# Editing a Minibinder Against LRP8

The target is LRP8 from Mytilus coruscus.

Target sequence: MTETVTQARRPIGVAIDPVDNHVYWTERLAPEELKRCNFDGTNKISILQNGQLYALTLDYRNRWLYYSIYPTNSAIRRSRLNGTETQTVLDVYTEQVTGLNIDYNGDRLFWLERKNGDVKSSNGTNVVKIVSTNATNENLGIHVHNSDIYCANGKRILLVTLSPRTKANVMFSDKDMIYGVLFYKEKGKCIPDTESIYIYVVSQAHVPRA

Starting binder sequence: MDLALHEVVAHTSRGDITLRVRAGGDLEASAFAIAQQALDRIARRYPADLRVDALTIHRLVDGRREPTSVHFIRIR

This is the structural model for those sequences.
Amino acid sequence: MTETVTQARRPIGVAIDPVDNHVYWTERLAPEELKRCNFDGTNKISILQNGQLYALTLDYRNRWLYYSIYPTNSAIRRSRLNGTETQTVLDVYTEQVTGLNIDYNGDRLFWLERKNGDVKSSNGTNVVKIVSTNATNENLGIHVHNSDIYCANGKRILLVTLSPRTKANVMFSDKDMIYGVLFYKEKGKCIPDTESIYIYVVSQAHVPRA
Amino acid sequence: MDLALHEVVAHTSRGDITLRVRAGGDLEASAFAIAQQALDRIARRYPADLRVDALTIHRLVDGRREPTSVHFIRIR
């Protein structure tokens, strides 16, 4: 019987701190950790060792890491960037939160639930369902920018615009499963009114288990 | 220091440009630095009117691409 499961890594959460030029990510293989490195990939350190880590986002203005835990005592939590002062932000009960995003001011949290592709938000008091991909079980990342919601769903990135409200449209397809979506602004542009903006997308070929 | 070799394909208005970049071996985290380095090198070597529409990045192990790729897709 073959038990070796050396899977290609599938980080679900990646977040950028542009203030200190760090990248944070979660790792799914035991031990499950939240790690940080410099933008060049050097100085890798572990920030948190917590089982069942999943989605990650960063409030770089208020200096909080937000992350999700699943399946035991499923929740969205936050800590300081060095891993201290851990707090539960929301209990999500039985839901697997696979994507997190926080608005610029740190006032509103957005999250994606894997099962039905529901996107919800909260300002700390009320939970509101905003939209759903209506796709089953392959909802693996979210990014919210202004009124645009980008969702990784299977081999696709879906875009939903809220103002005005649109149906979900496919904006990118790959031959492989997509696990993450994030905005990236290119630094050092010489044209001040034009910025190059990219969607960072992680794809991975399905590897048969041995 | 866990530096690894990566292959970057820049999909441009005038065809693909392939580069190799060393960076940290955790591709998903290192991809931001890799993308910036690739864009900088292209800007230095190619005419200013060359437009980069996307980057595709793989880590290389023994000269072979690993199955995970990171894409940067221009939207603005």

All structures and outcomes described here come from computation, not from experiment.

Design 1. Phe72His with Arg74Glu yields a binder predicted to grip the target far less firmly than the starting design, which remains the current lead. In the lead's fourth strand, Phe72 rests against target Tyr184, Tyr198 and Tyr200, while Arg74 hydrogen-bonds to Ser196 and touches Tyr198. The variant cannot be placed reliably on the target, and the two edits' effects cannot be separated here.

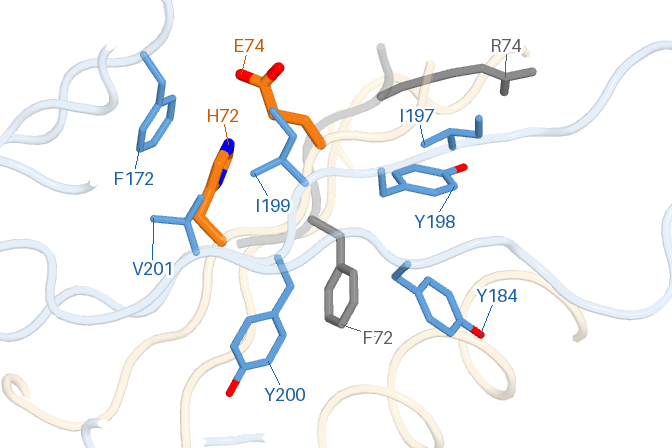
Phe72His and Arg74Glu overlaid on the earlier pose near target Tyr184, Tyr198 and Tyr200, with old side chains gray, new ones orange and target residues blue. These views use one predicted model apiece and draw its polar contacts as dashes; only those that persist from model to model count as bonds in the text.

Design 2. For binding, Ala33Trp presumably leaves the binder on par with the current lead and is not kept. This first-helix position exchanges contact with target Asp40 for contact with Phe39. The binder shifts, and its Asp26 loses salt bridges to target Arg9 and Lys44, so gains and losses may cancel.

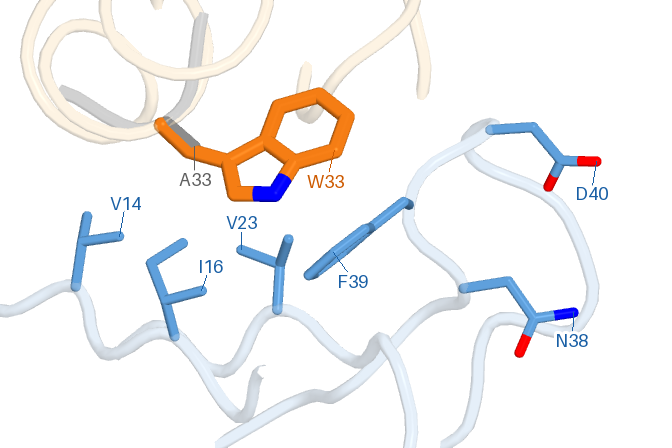
Ala33Trp near target Phe39 and Asp40, with the old binder overlaid on the new pose.

Design 3. Against the target, the Phe72His variant is predicted to perform far worse than the current lead. Again no dependable pose emerges, so this edit alone suffices for a large loss. The smaller, more polar histidine probably cannot replace phenylalanine among the three target tyrosines.

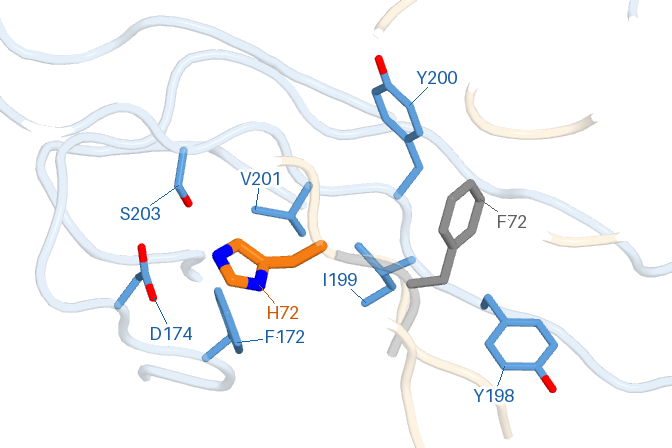
Phe72His overlaid on the earlier pose near target Tyr198 and Tyr200.

Design 4. Pro67Arg yields a binder expected to grip more firmly, and it becomes the current lead. The loop proline only grazes the target. Arginine contacts target Ala8, Gln204, Ala205 and Val207 and forms hydrogen bonds with Ala205, one of them between backbones. Proline lacks an amide hydrogen and restricts the chain, so replacing it may let the pairing of binder and target strands extend.

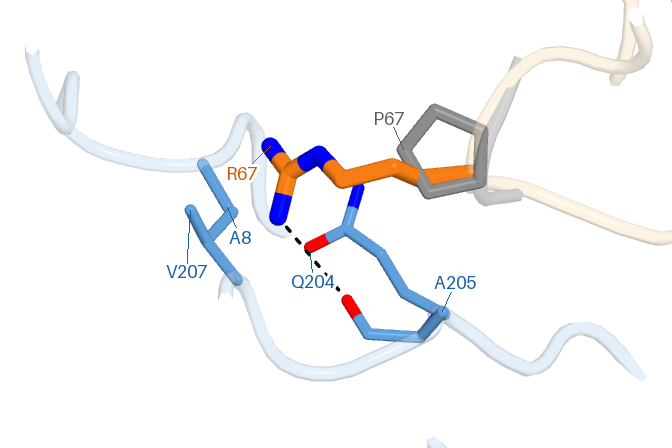
Pro67Arg beside target Ala8, Gln204, Ala205 and Val207.

Design 5. Arg67Phe presumably binds on par with the current lead, so arginine stays. Phenylalanine lies against target Ala205, Val207 and Pro208 and preserves the backbone pairing with Ala205. That shared bond, more than positive charge, seems to explain the advantage over proline.

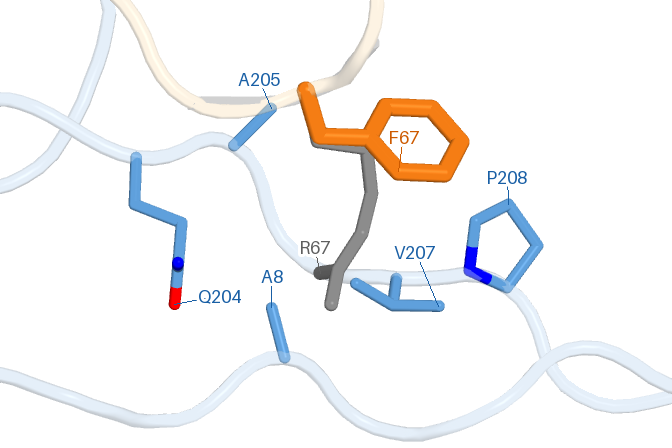
Arg67Phe beside target Ala205, Val207 and Pro208.

Design 6. The Phe32Ile variant is predicted to perform worse than the current lead. From the first helix, phenylalanine reaches target Val14, Ile16, Val23, Leu182, Tyr184 and Tyr200. Isoleucine keeps only Ile16 and Tyr184 while adding Phe39. It is also hydrophobic, but apparently too small to fill this broad pocket.

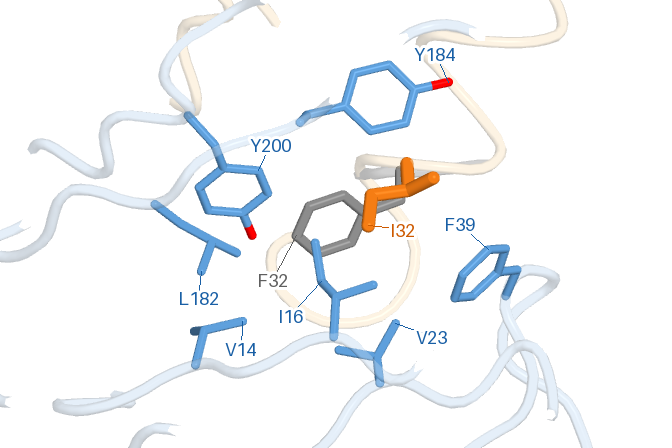
Phe32Ile among target Val14, Ile16, Val23, Leu182, Tyr184 and Tyr200.

Design 7. Arg76Ala yields a binder modelled to hold the target less firmly than the current lead. The terminal arginine lies against target Ile197 and bonds to it backbone to backbone, whereas alanine merely brushes Glu195 and Ile197. A longer side chain may help seat the binder's end.

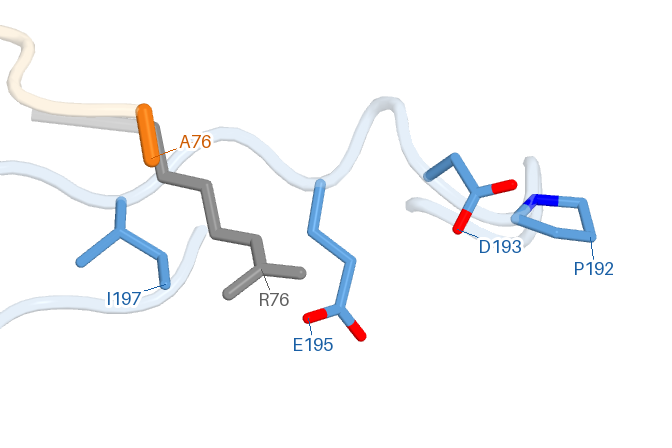
Arg76Ala near target Glu195 and Ile197.

Design 8. In binding, Arg74Phe presumably makes the binder inferior to the current lead. Phenylalanine retains contact with target Tyr198 but cannot supply arginine's hydrogen bond to Ser196. The pose also moves, separating binder Phe32 from target Val14 and Leu182, so the cost may extend beyond one bond.

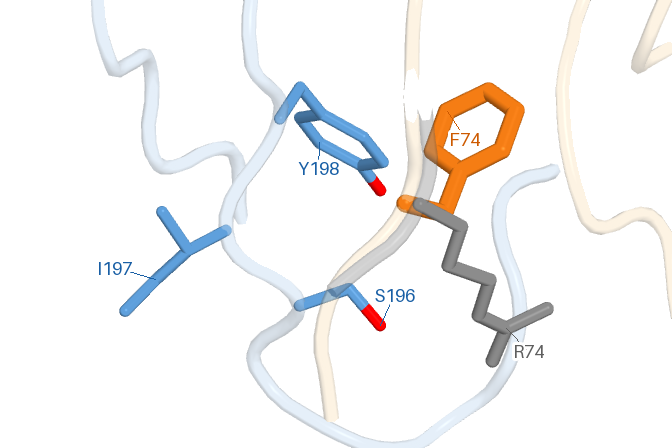
Arg74Phe beside target Ser196 and Tyr198.

Design 9. The variant combining Glu28Leu and Arg76Gln is predicted to perform worse than the current lead. In the first helix, leucine maintains contact with target Pro11 and Val202 but forfeits glutamate's salt bridge to Arg9. Glutamine preserves the contacts with target Ile197. Binder Ser69 and His71 also lose hydrogen bonds to target Ser203, and neither edit can be singled out as the cause.

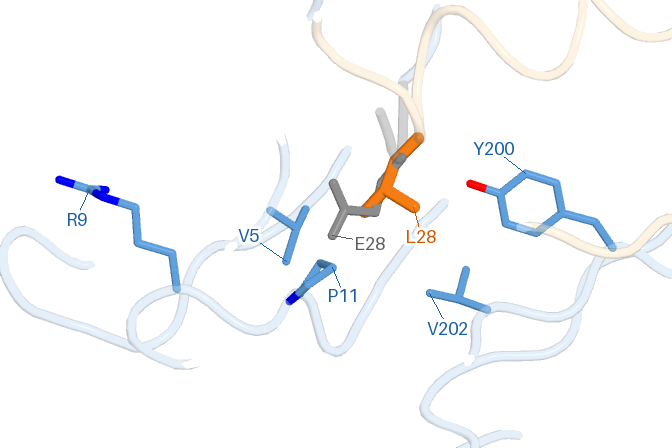
Glu28Leu near target Arg9, Pro11 and Val202.

Design 10. Ala29Val yields a binder predicted to grip more firmly and becomes the current lead. Alanine at this helix position touches target Trp25, while valine also reaches Pro11 and Val23. Its two additional methyl groups plausibly fill a nonpolar gap, outweighing a lost salt bridge between binder Asp26 and target Lys44.

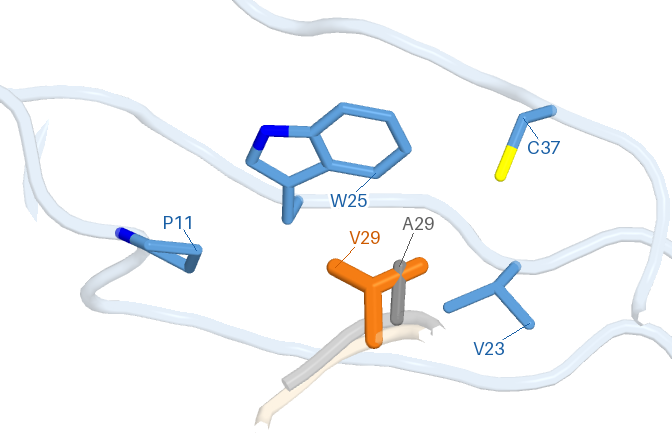
Ala29Val among target Pro11, Val23 and Trp25.

Design 11. Ala23Ser with Arg76Asn presumably makes a superior binder, and both edits enter the current lead. Position 23, in the second strand, has no consistent target contact before or after. Asparagine replaces the backbone pairing with target Ile197 by hydrogen bonds to the backbones of Glu195 and Ile197, and it nestles against Ser196 and Ile197. A short amide suits such exposed backbone groups, although neither edit is tested alone.

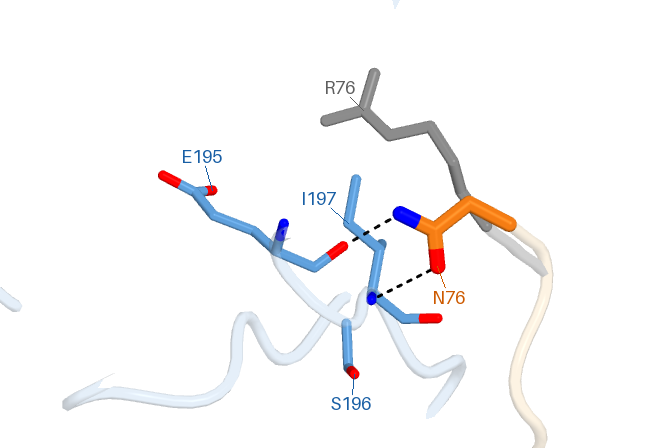
Arg76Asn beside target Glu195, Ser196 and Ile197.

Design 12. The Val70Ala variant is predicted to perform far worse than the current lead. Valine in the fourth strand presses against target Tyr200, which alanine scarcely reaches, and binder Arg67 loses its backbone pairing with target Ala205. Valine also favors strand conformations, so its removal may loosen both packing and pairing.

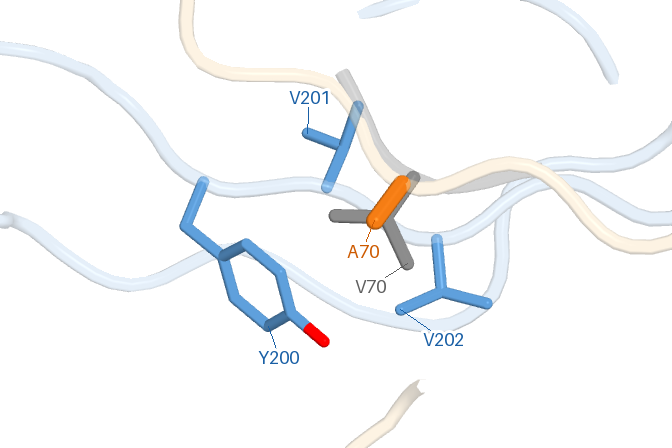
Val70Ala near target Tyr200 and Val201.

Design 13. Glu28Phe with Ile73Arg yields a binder expected to grip less firmly than the current lead. Phenylalanine still touches target Pro11 and Val202, but the hydrogen bond to Tyr200 disappears. In the fourth strand, arginine trades isoleucine's contact with target Phe172 for salt bridges to Asp174 and Asp176, close to the similarly charged Lys175. The pose shifts, and either edit could be responsible.

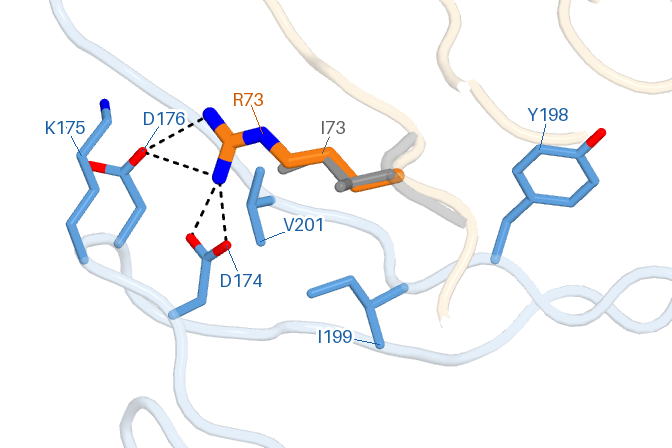
Ile73Arg near target Asp174, Lys175 and Asp176, with the old binder overlaid on the new pose.

Design 14. In binding, Glu28Ile presumably leaves the binder far inferior to the current lead. Isoleucine retains the contacts with target Pro11, Val202 and Tyr200, and the lead's glutamate already lacks its earlier salt bridge to Arg9. Binder Asp26 leaves target Pro11, but the contacts do not explain so large a loss.

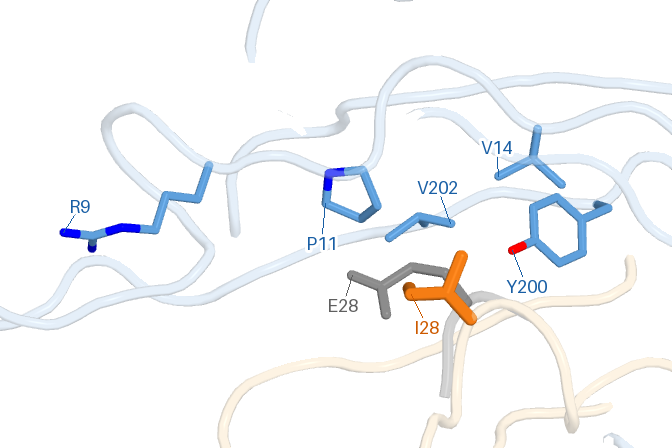
Glu28Ile near target Pro11, Tyr200 and Val202.

Design 15. The His71Arg variant is predicted to perform worse than the current lead. This strand position keeps its backbone pairing with target Val201 and gains salt bridges to Asp174 and Asp176. However, it abandons Phe172 and approaches Lys175 as the pose shifts. Exposed salt bridges probably repay too little of the lost ring packing.

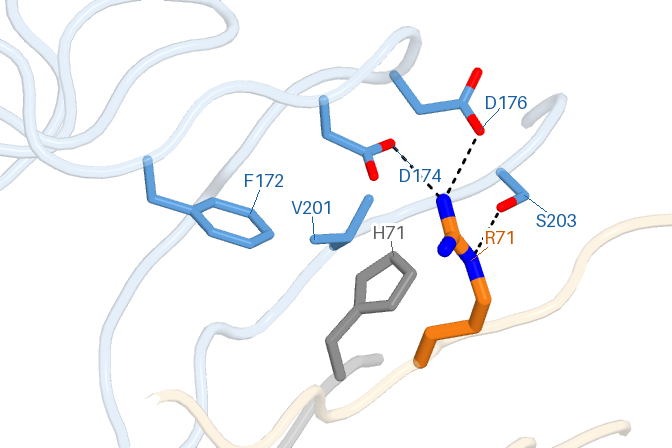
His71Arg near target Phe172, Asp174, Asp176 and Val201.

The best binder is design 11, which carries Ala23Ser, Ala29Val, Pro67Arg and Arg76Asn and is predicted to bind far better than the starting design.

Final sequence: MDLALHEVVAHTSRGDITLRVRSGGDLEVSAFAIAQQALDRIARRYPADLRVDALTIHRLVDGRRERTSVHFIRIN

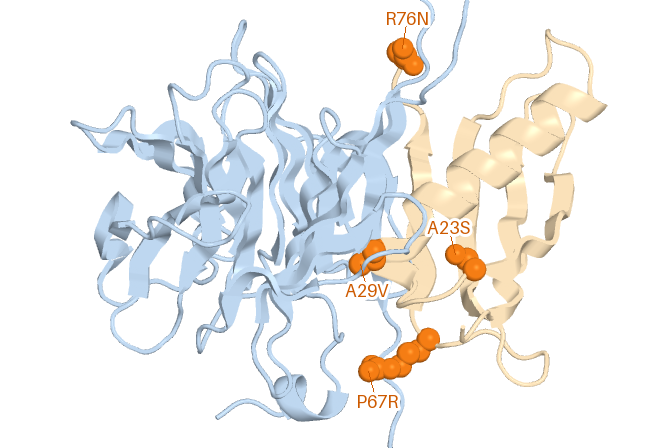
The final complex, with the target pale blue, the binder pale orange and the changed side chains as orange spheres.

The predictions favor a binder that pairs a strand with target residues 197 to 205 and sets a helix against the neighboring hydrophobic surface. On the binder, large nonpolar rings at 32 and 72 and valines at 29 and 70 supply the packing. Position 67 accepts arginine or phenylalanine, both of which pair with the target backbone. The models also favor retaining binder Glu28 and Arg74, with His71 and Ile73 against target Phe172, and tentatively a short amide at 76.

The predictions argue against proline at binder position 67, alanine at 70 or 76, smaller side chains at 32 or 72, and hydrophobic replacements at 28 or 74. They likewise discourage giving up contact with target Phe172 for salt bridges to Asp174 and Asp176.